# A helical minibinder on a PTHB1 N-terminal domain

The binder covers a patch of β-strands and adjoining loops on a PTHB1 N-terminal domain-containing protein from Strongyloidea. This surface offers nonpolar side chains to pack against and exposed backbone groups for hydrogen bonding. The binder meets it with 65 residues, folded into two helices joined by a loop.

Target sequence: MPEHAYNMCTVPSPTTLQILVQSVGCVLTLYQGDQCVFSRSPLPALHPGPLSYCYPSSSLVTSNGGRLHSVKFSLLAGLGNTGKRVTFDWTFHLGDTCIDMAMEDTPPIQPSIICLCRYTVYCLTTGGTVRWQIRLEQVGTALMVYNVGSEYINLQNIYK

Starting binder: YSIREIIRLMIRQTKRLIKFRRILREAIKSGRTSSRLLRLIINSIEGIIDRLEELEEEMMERMYA

The predicted pose of the binder on its target:
């Protein structure tokens, strides 16, 4: 049976492409070039969810169970495959299911985590505090974020 | 699933497909990605395409049933 990834993202590196893969079983595996650097499940609830790498804070942000969790990437890499649980540097309670997530870090916009939920879009700082939120008229479907000259984020990512 | 729900699922899968294709291109361009990882990415893309085909078939059934 071929393996499938639930989600993946690139992790910035000055020398080698790094790809973080989230399996259906919530196992996070980091590949650096052709090497598997670590493989572990850092979340207490083992349901896979949206995943994003936050370059300015060097943190992984993921969603599970109506919450967002941020964990320092160095902590994940430092623990290796020990099986120990990680400590999150912050948790934000969405109160809603996160459907999609994106990192907006194009200058001059301050880095932000955009989280699309069923009924709300949140924009958080990299430290987990709300910059703004918008209530949706219909259930959210997909997130598309773009920058038009730095000051505009279009959040019309909901299809009927 | 309703037709509206099927469309929402298809949009989500399409976004995943675009993302995974971008990552595949980056991995190929790097020239240093293992055959194992490339196969994982390709298999994941194929799975998304299969899911989209299933959703399209289900939507057609709802429209003409």
């Amino acid at each position: 049976m071929p393996e499938h990834a639930y989600n993946m993202c690139t992790v910035p590196s000055p020398t080698t492409l790094q790809i973080l893969v989230q399996s259906v079983g919530c196992v996070l595996t980091l590949y650096q070039g052709d090497q598997c650097v670590f493989s572990r499940s850092p979340l207490p609830a083992l349901h896979p969810g949206p995943l994003s790498y936050c370059y300015p804070s060097s943190s992984l942000v993921t969603s599970n169970g109506g919450r967002l969790h941020s964990v320092k990437f160095s902590l994940l890499a430092g623990l290796g495959n020990t099986g120990k649980r990680v400590t999150f540097d912050w948790t934000f309670h969405l109160g809603d299911t996160c459907i999609d997530m994106a990192m907006e870090d194009t200058p001059p916009i301050q880095p932000s985590i955009i989280c699309l939920c069923r009924y709300t879009v949140y924009c958080l700082t990299t430290g987990g505090t709300v910059r703004w939120q918008i209530r949706l008229e219909q259930v959210g479907t997909a997130l598309m974020v773009y920058n038009v000259g730095s000051e505009y984020i279009n959040l019309q990512n909901i299809y009927k | 699933y309703s037709i509206r729900e099927i469309i929402r699922l298809m949009i989500r899968q399409t976004k995943r497909l675009i993302k995974f294709r971008r990552i595949l291109r980056e991995a190929i361009k790097s020239g240093r990605t293992s055959s194992r990882l490339l196969r994982l990415i390709i298999n994941s893309i194929e799975g998304i395409i299969d899911r989209l085909e299933e959703l399209e078939e289900e939507m057609m059934e709802r429209m003409y049933a």

All structures and outcomes described here are computed predictions, not measurements.

At the start, binder F20 and I23 in helix 1 and I41 in helix 2 gather around target M8. Binder L37 and L40 cover target I19, V21 and Y31, while binder K15 forms a salt bridge with target D100. Each variant is built on, and compared with, the best design so far, called the template. Edits always refer to binder residues.

## The central patch and its rim

Carrying R12Y/R32K, the binder probably binds about as well as the template, which stays in place. Binder R12 packs against target I99 and hydrogen-bonds to its backbone, whereas Y12 bonds to target Y6. Binder I11 also loses touch with target T141. K32 keeps the bond to target D34, as suits a link between two backbones.

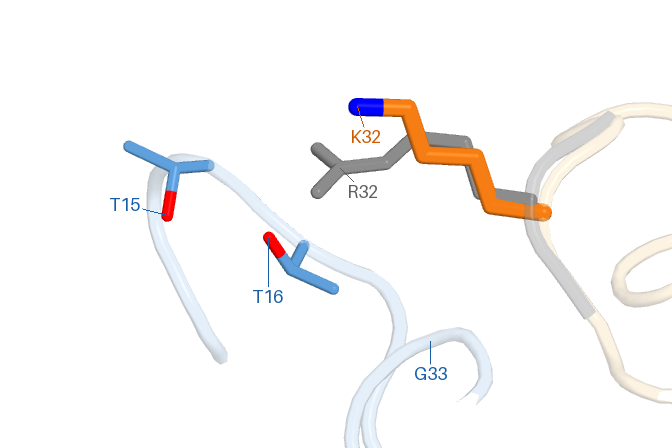
Binder edit R32K beside target T15, T16 and G33, with the old side chain in gray, the new one in orange and target residues in blue. In every panel, a dashed line is a polar contact in that particular model; a bond that most other predictions lack is treated as absent in the text.

The I7V/L40K variant is thought to leave the binder far less able to bind, and is dropped. No reliable bound structure emerges. In the template, I7 only grazes target K160, but L40 sits against target E3, H4 and V21. Burying a charge at position 40 is the likelier cause, though the edits are not separated.

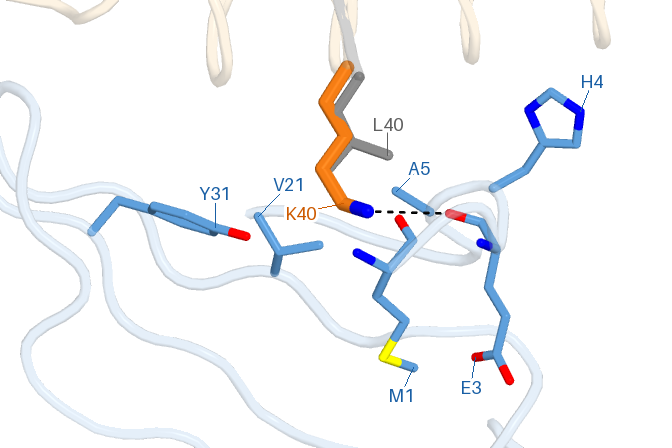
Binder edit L40K with target E3, H4, A5, V21 and Y31.

E26M/S30E is flagged for a predicted gain in affinity. Binder E26 hardly reaches target T10 and L17, while the flexible, nonpolar M26 packs against both. At position 30, glutamate keeps serine's contact with target L17, adds target T16 and hydrogen-bonds to the L17 backbone. Either edit could contribute, and both enter the template.

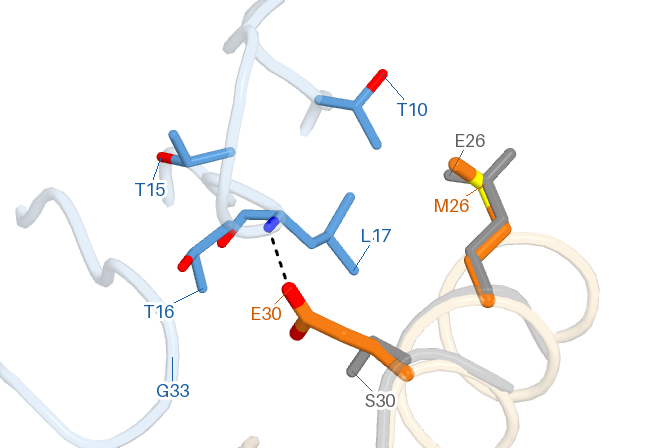
Binder edits E26M and S30E with target T10, T15, T16 and L17.

For I11V/L40S, the prediction is a large loss of affinity, so the template stands. The binder can no longer be placed with confidence. In the template, I11 rests on target T141, and L40 on target E3, H4, A5 and V21. Both edits remove nonpolar bulk, which may leave these sites underfilled.

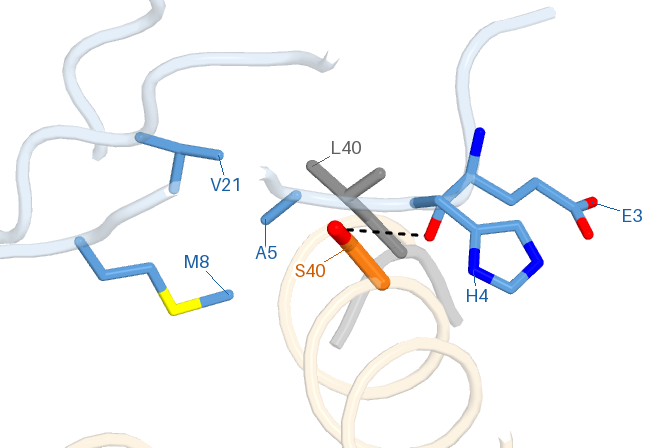
Binder edit L40S with target E3, H4, A5, M8 and V21.

With I23R/R32M, the binder is predicted to be much weaker than the template, and neither edit is kept. Again the bound arrangement is uncertain. Binder I23 normally nestles among target M8, C9 and I19, a nonpolar site likely to resist a long, charged arginine. Binder R32 bonds to target D34 through its backbone, making that edit the less obvious suspect.

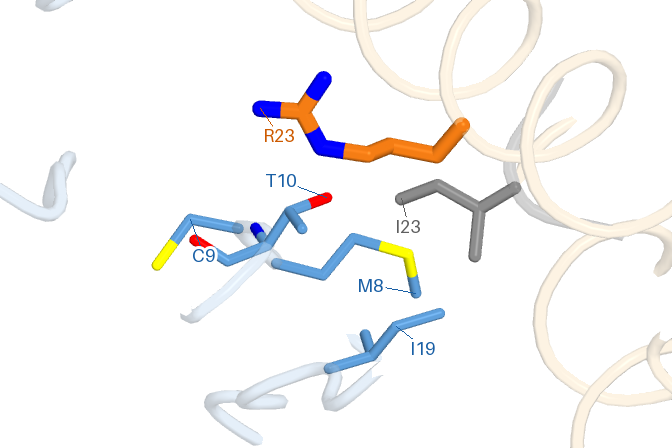
Binder edit I23R with target M8, C9, T10 and I19.

The I7S/L37V variant is expected to bind better, and becomes the template. Binder position 7 has no lasting contact before or after. The shorter V37 keeps target Y31 but gives up target I19. Nearby, a backbone bond from binder S34 to target G33 replaces the one from binder R32 to target D34. The smaller side chain may let the loop settle differently, although neither edit can be credited alone.

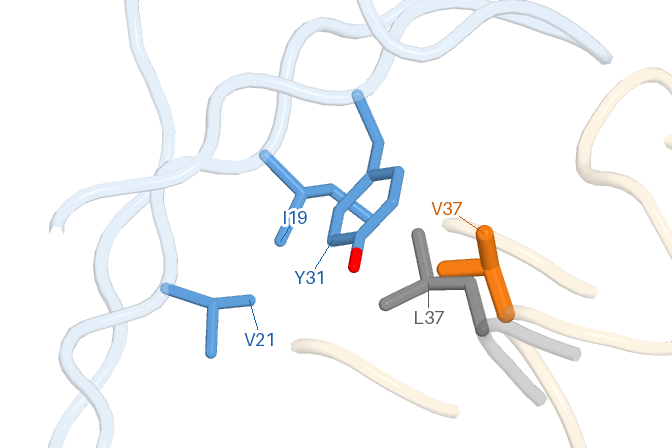
Binder edit L37V with target I19, V21 and Y31.

## Along the helices

R4P/E53R registers as a possible tie in predicted affinity, leaving the template unchanged. Binder R4 only brushes target Q138 and K160, and P4 makes no steady contact. Position 53 makes none with either charge. Proline often disrupts helices, but may be tolerated this close to the start of one.

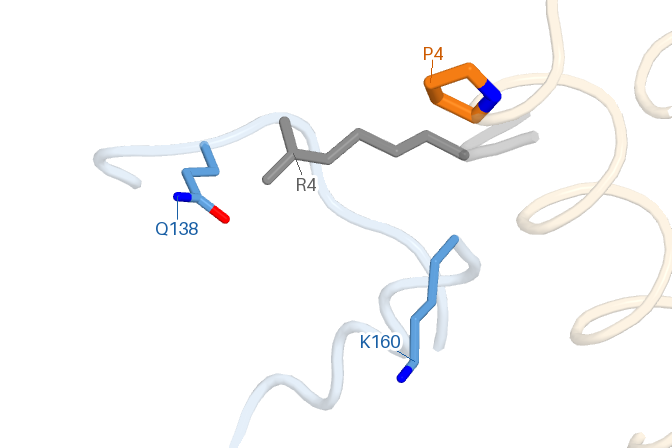
Binder edit R4P with target Q138 and K160.

For R16L/R32K, predicted affinity is about level, and the template stays. Leucine cannot make the side-chain hydrogen bonds that binder R16 donates to the backbone of target A5 and Y6, and it only skims target Y6 and N7. K32 lies against target T16 as R32 does. The lost bonds may be worth little because water competes for the same groups.

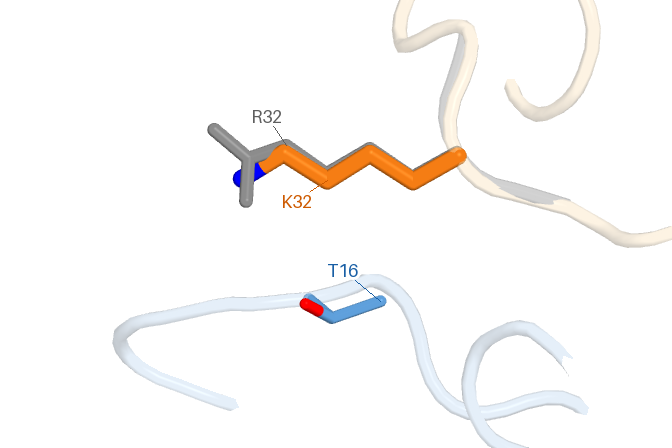
Binder edit R32K with target T16.

Carrying E30D/I41L, the binder is predicted to match the template, which is retained. The shorter D30 loses target T16 but still bonds to the backbone of target L17, suggesting that the carboxylate matters more than its reach. Binder L41 covers target M8 as isoleucine does.

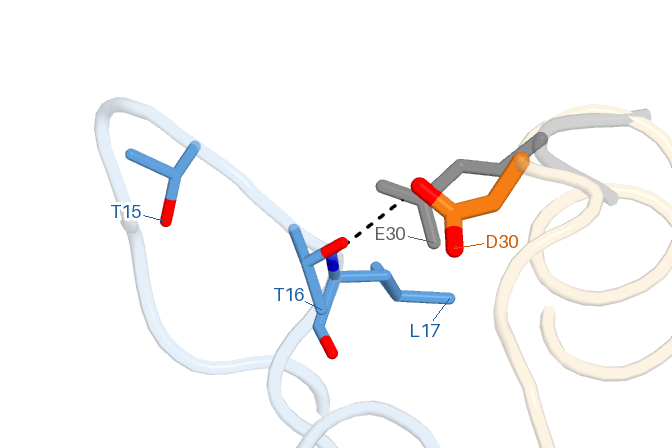
Binder edit E30D with target T15, T16 and L17.

The I11V/E30P variant is expected to bind far less well, and is set aside. V11 keeps target T141 but loses target I158. P30 gives up target T16 and L17, hydrogen bond included. Binder I23 also leaves target C9 and binder R32 leaves target T16, although binder T33 gains a bond to the backbone of target G33. Proline may distort the end of helix 1, but I11V could share the blame.

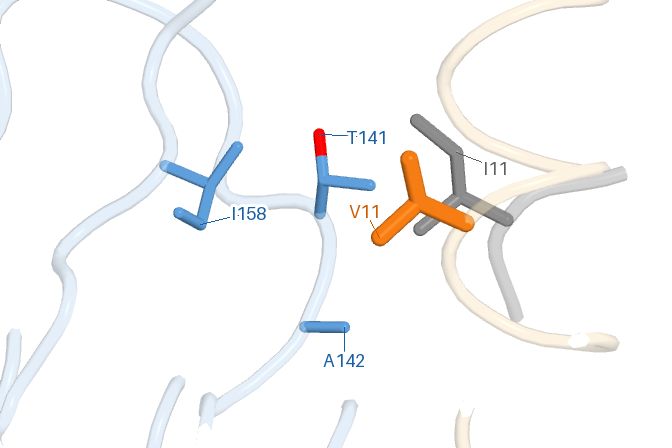
Binder edit I11V with target T141, A142 and I158.

K19N/G47A is flagged for higher predicted affinity, and both edits join the template. N19 keeps lysine's bond to the backbone of target M8 while losing the one to target N7. A47 sets a methyl group against target H4, which glycine scarcely reaches, and alanine also favors a helix. These benefits may outweigh the lost bond and a lost contact between binder L40 and target E3.

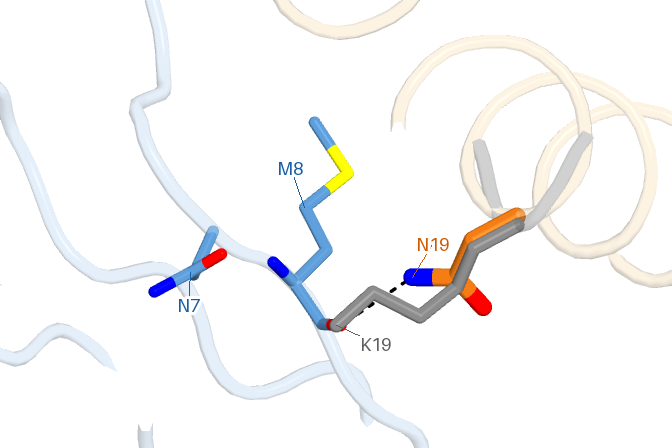
Binder edit K19N with target N7 and M8.

For F20N/E30M, predicted affinity falls sharply, and the template holds. Binder F20 spans target A5, N7 and M8, whereas the small, polar N20 reaches only M8. M30 still lies against target T16 and L17 but lacks the hydrogen bond. Binder R16 also loses its bond to target A5, and binder R32 parts from target T16. Losing the ring and losing the carboxylate may both matter.

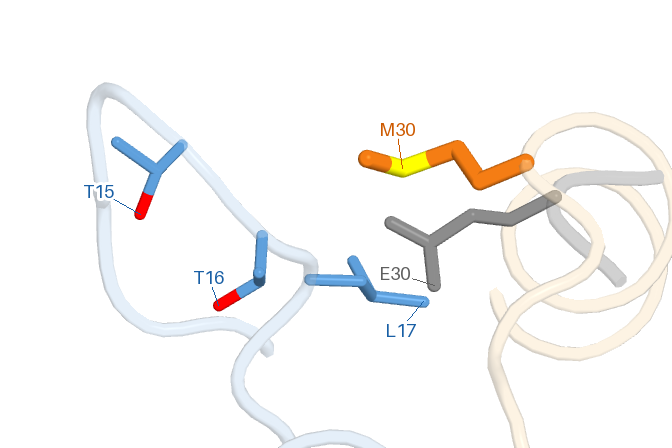
Binder edit E30M with target T15, T16 and L17.

## The periphery and the connecting loop

With R4M/N43D, predicted binding is much like that of the template, so neither edit is adopted. Position 4 trades a hydrogen bond to target Q138 for packing against target K160. D43, like N43, only grazes target H4. Binder F20 gains target Y6 while binder L40 loses target H4, and these exchanges may cancel.

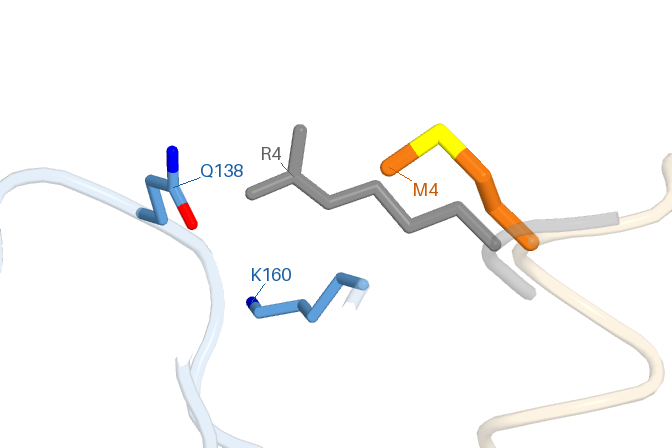
Binder edit R4M with target Q138 and K160.

The S34G/I48V variant is expected to bind more strongly, and takes over as the template. G34 loses serine's contact with target D34 but keeps the backbone bond to target G33. Position 48 has no steady contact either way. Elsewhere, binder I23 gains target T10, binder L40 regains target E3, and binder N43 bonds to the E3 backbone. Binder F20 loses target A5, and binder R32 its bond to target T16. Glycine's flexibility, or altered packing within the binder, may let the helices reseat.

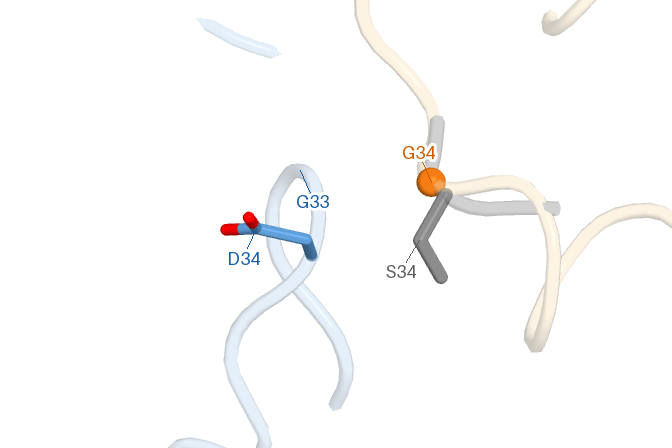
Binder edit S34G with target G33 and D34.

R32K/Y64R registers as roughly neutral for predicted affinity, and is not carried forward. Lysine again stands in for arginine against target T16, presumably because both have long aliphatic stems. Binder position 64 makes no lasting contact with either side chain.

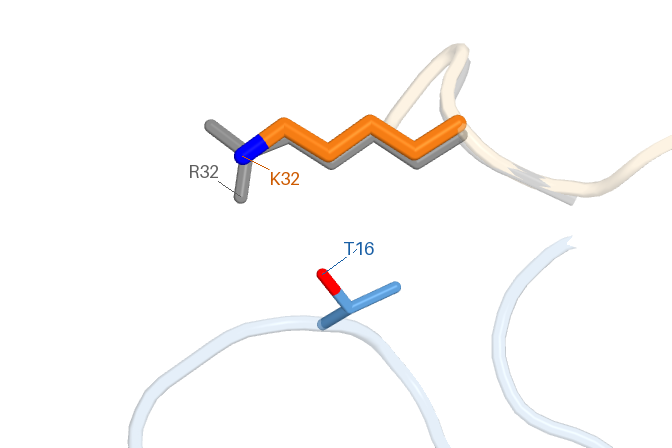
Binder edit R32K with target T16.

## Around target M8 and L17

For I23A/L40I, the predicted loss of affinity is large, and the template stays. Binder I23 touches target M8, C9, T10 and I19, but alanine reaches only M8. I40 keeps target E3 and Y31 while losing H4 and V21, so even an isomer of leucine seems to fit differently. The bond from binder G34 to target G33 also disappears. Poorer packing at either position could explain the result.

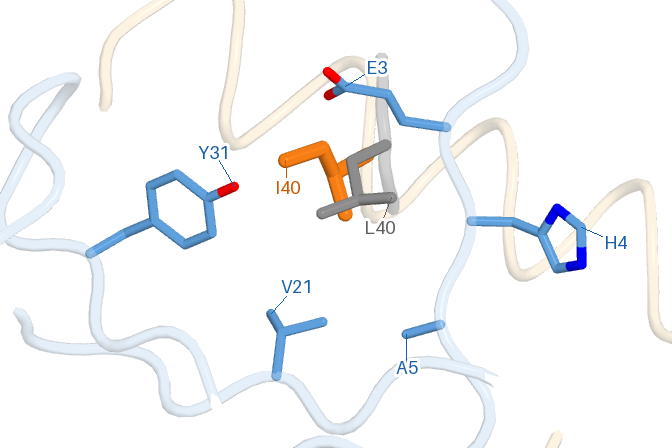
Binder edit L40I with target E3, H4, A5, V21 and Y31.

Carrying N19S/E30K, the binder is predicted to be weaker than the template, and is discarded. S19 loses the bond to the backbone of target M8, perhaps for lack of reach. K30 loses target T16 and the bond to target L17, which it now only brushes. Unlike a carboxylate, lysine's charged amine cannot accept a hydrogen bond from a backbone NH.

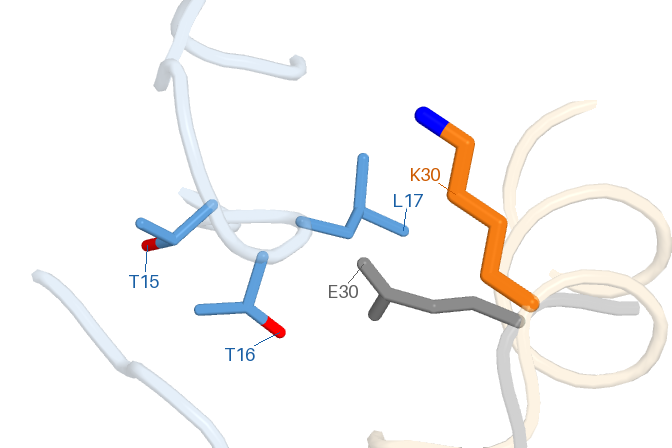
Binder edit E30K with target T15, T16 and L17.

The R12K/E30K variant is expected to bind less well, and the template is kept. K12 exchanges packing against target I99 for a bond to target Y6. K30 again hardly meets target L17, while binder I23 loses target T10 and binder R32 loses target T16. E30K recurs in two losses, which implicates it without isolating it.

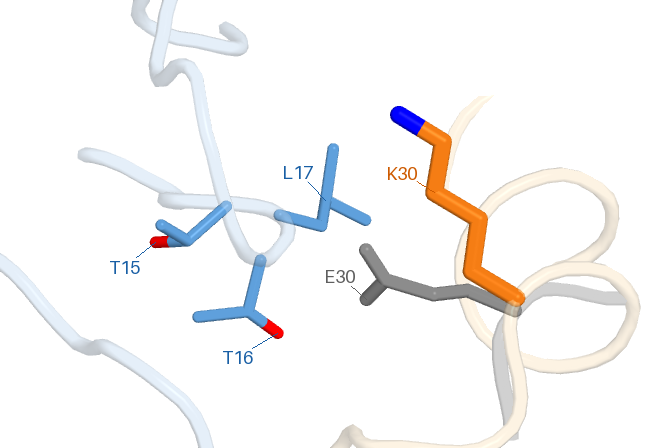
Binder edit E30K beside target T15, T16 and L17.

## The whole interface

The best design carries I7S/K19N/E26M/S30E/S34G/L37V/G47A/I48V. It is predicted to bind far better than the starting binder, and its interface is modelled with confidence.

Final binder: YSIREISRLMIRQTKRLINFRRILRMAIKEGRTGSRVLRLIINSIEAVIDRLEELEEEMMERMYA

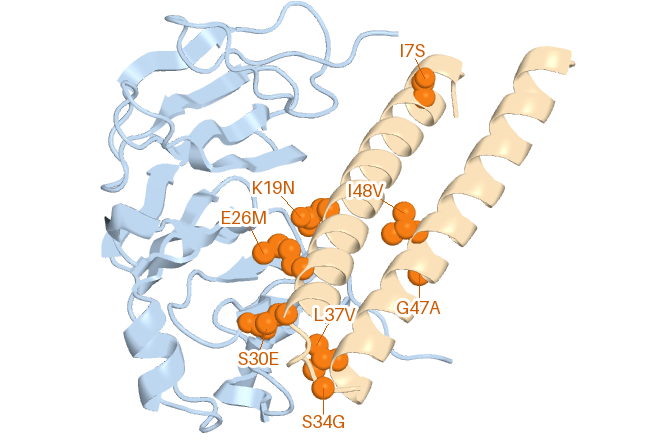
The final complex, with the target in pale blue, the binder in pale orange and side chains that differ from the start as orange spheres.

Because the edits come in pairs, preferences at single positions are inferences. The predictions favor a nonpolar center, with binder F20, I23 and isoleucine or leucine at 41 around target M8, and binder V37 and L40 against target Y31. Binder I11, M26 and A47 extend the packing to target T141, L17 and H4, respectively.

Around this center, they favor side chains that bond to the target's backbone: asparagine at binder position 19 for target M8, and an acidic residue at 30 for target L17. Glycine at 34 appears to suit the binder's loop. The salt bridge from binder K15 to target D100 persists but is untested, while binder positions 4, 16, 43, 53 and 64 tolerate the changes tried, and 32 accepts lysine.

The predictions argue against a charged or smaller side chain at binder position 23 or 40, and against proline, methionine or lysine at 30. Shrinking I11 or F20, or even exchanging L40 for isoleucine, also calls for caution.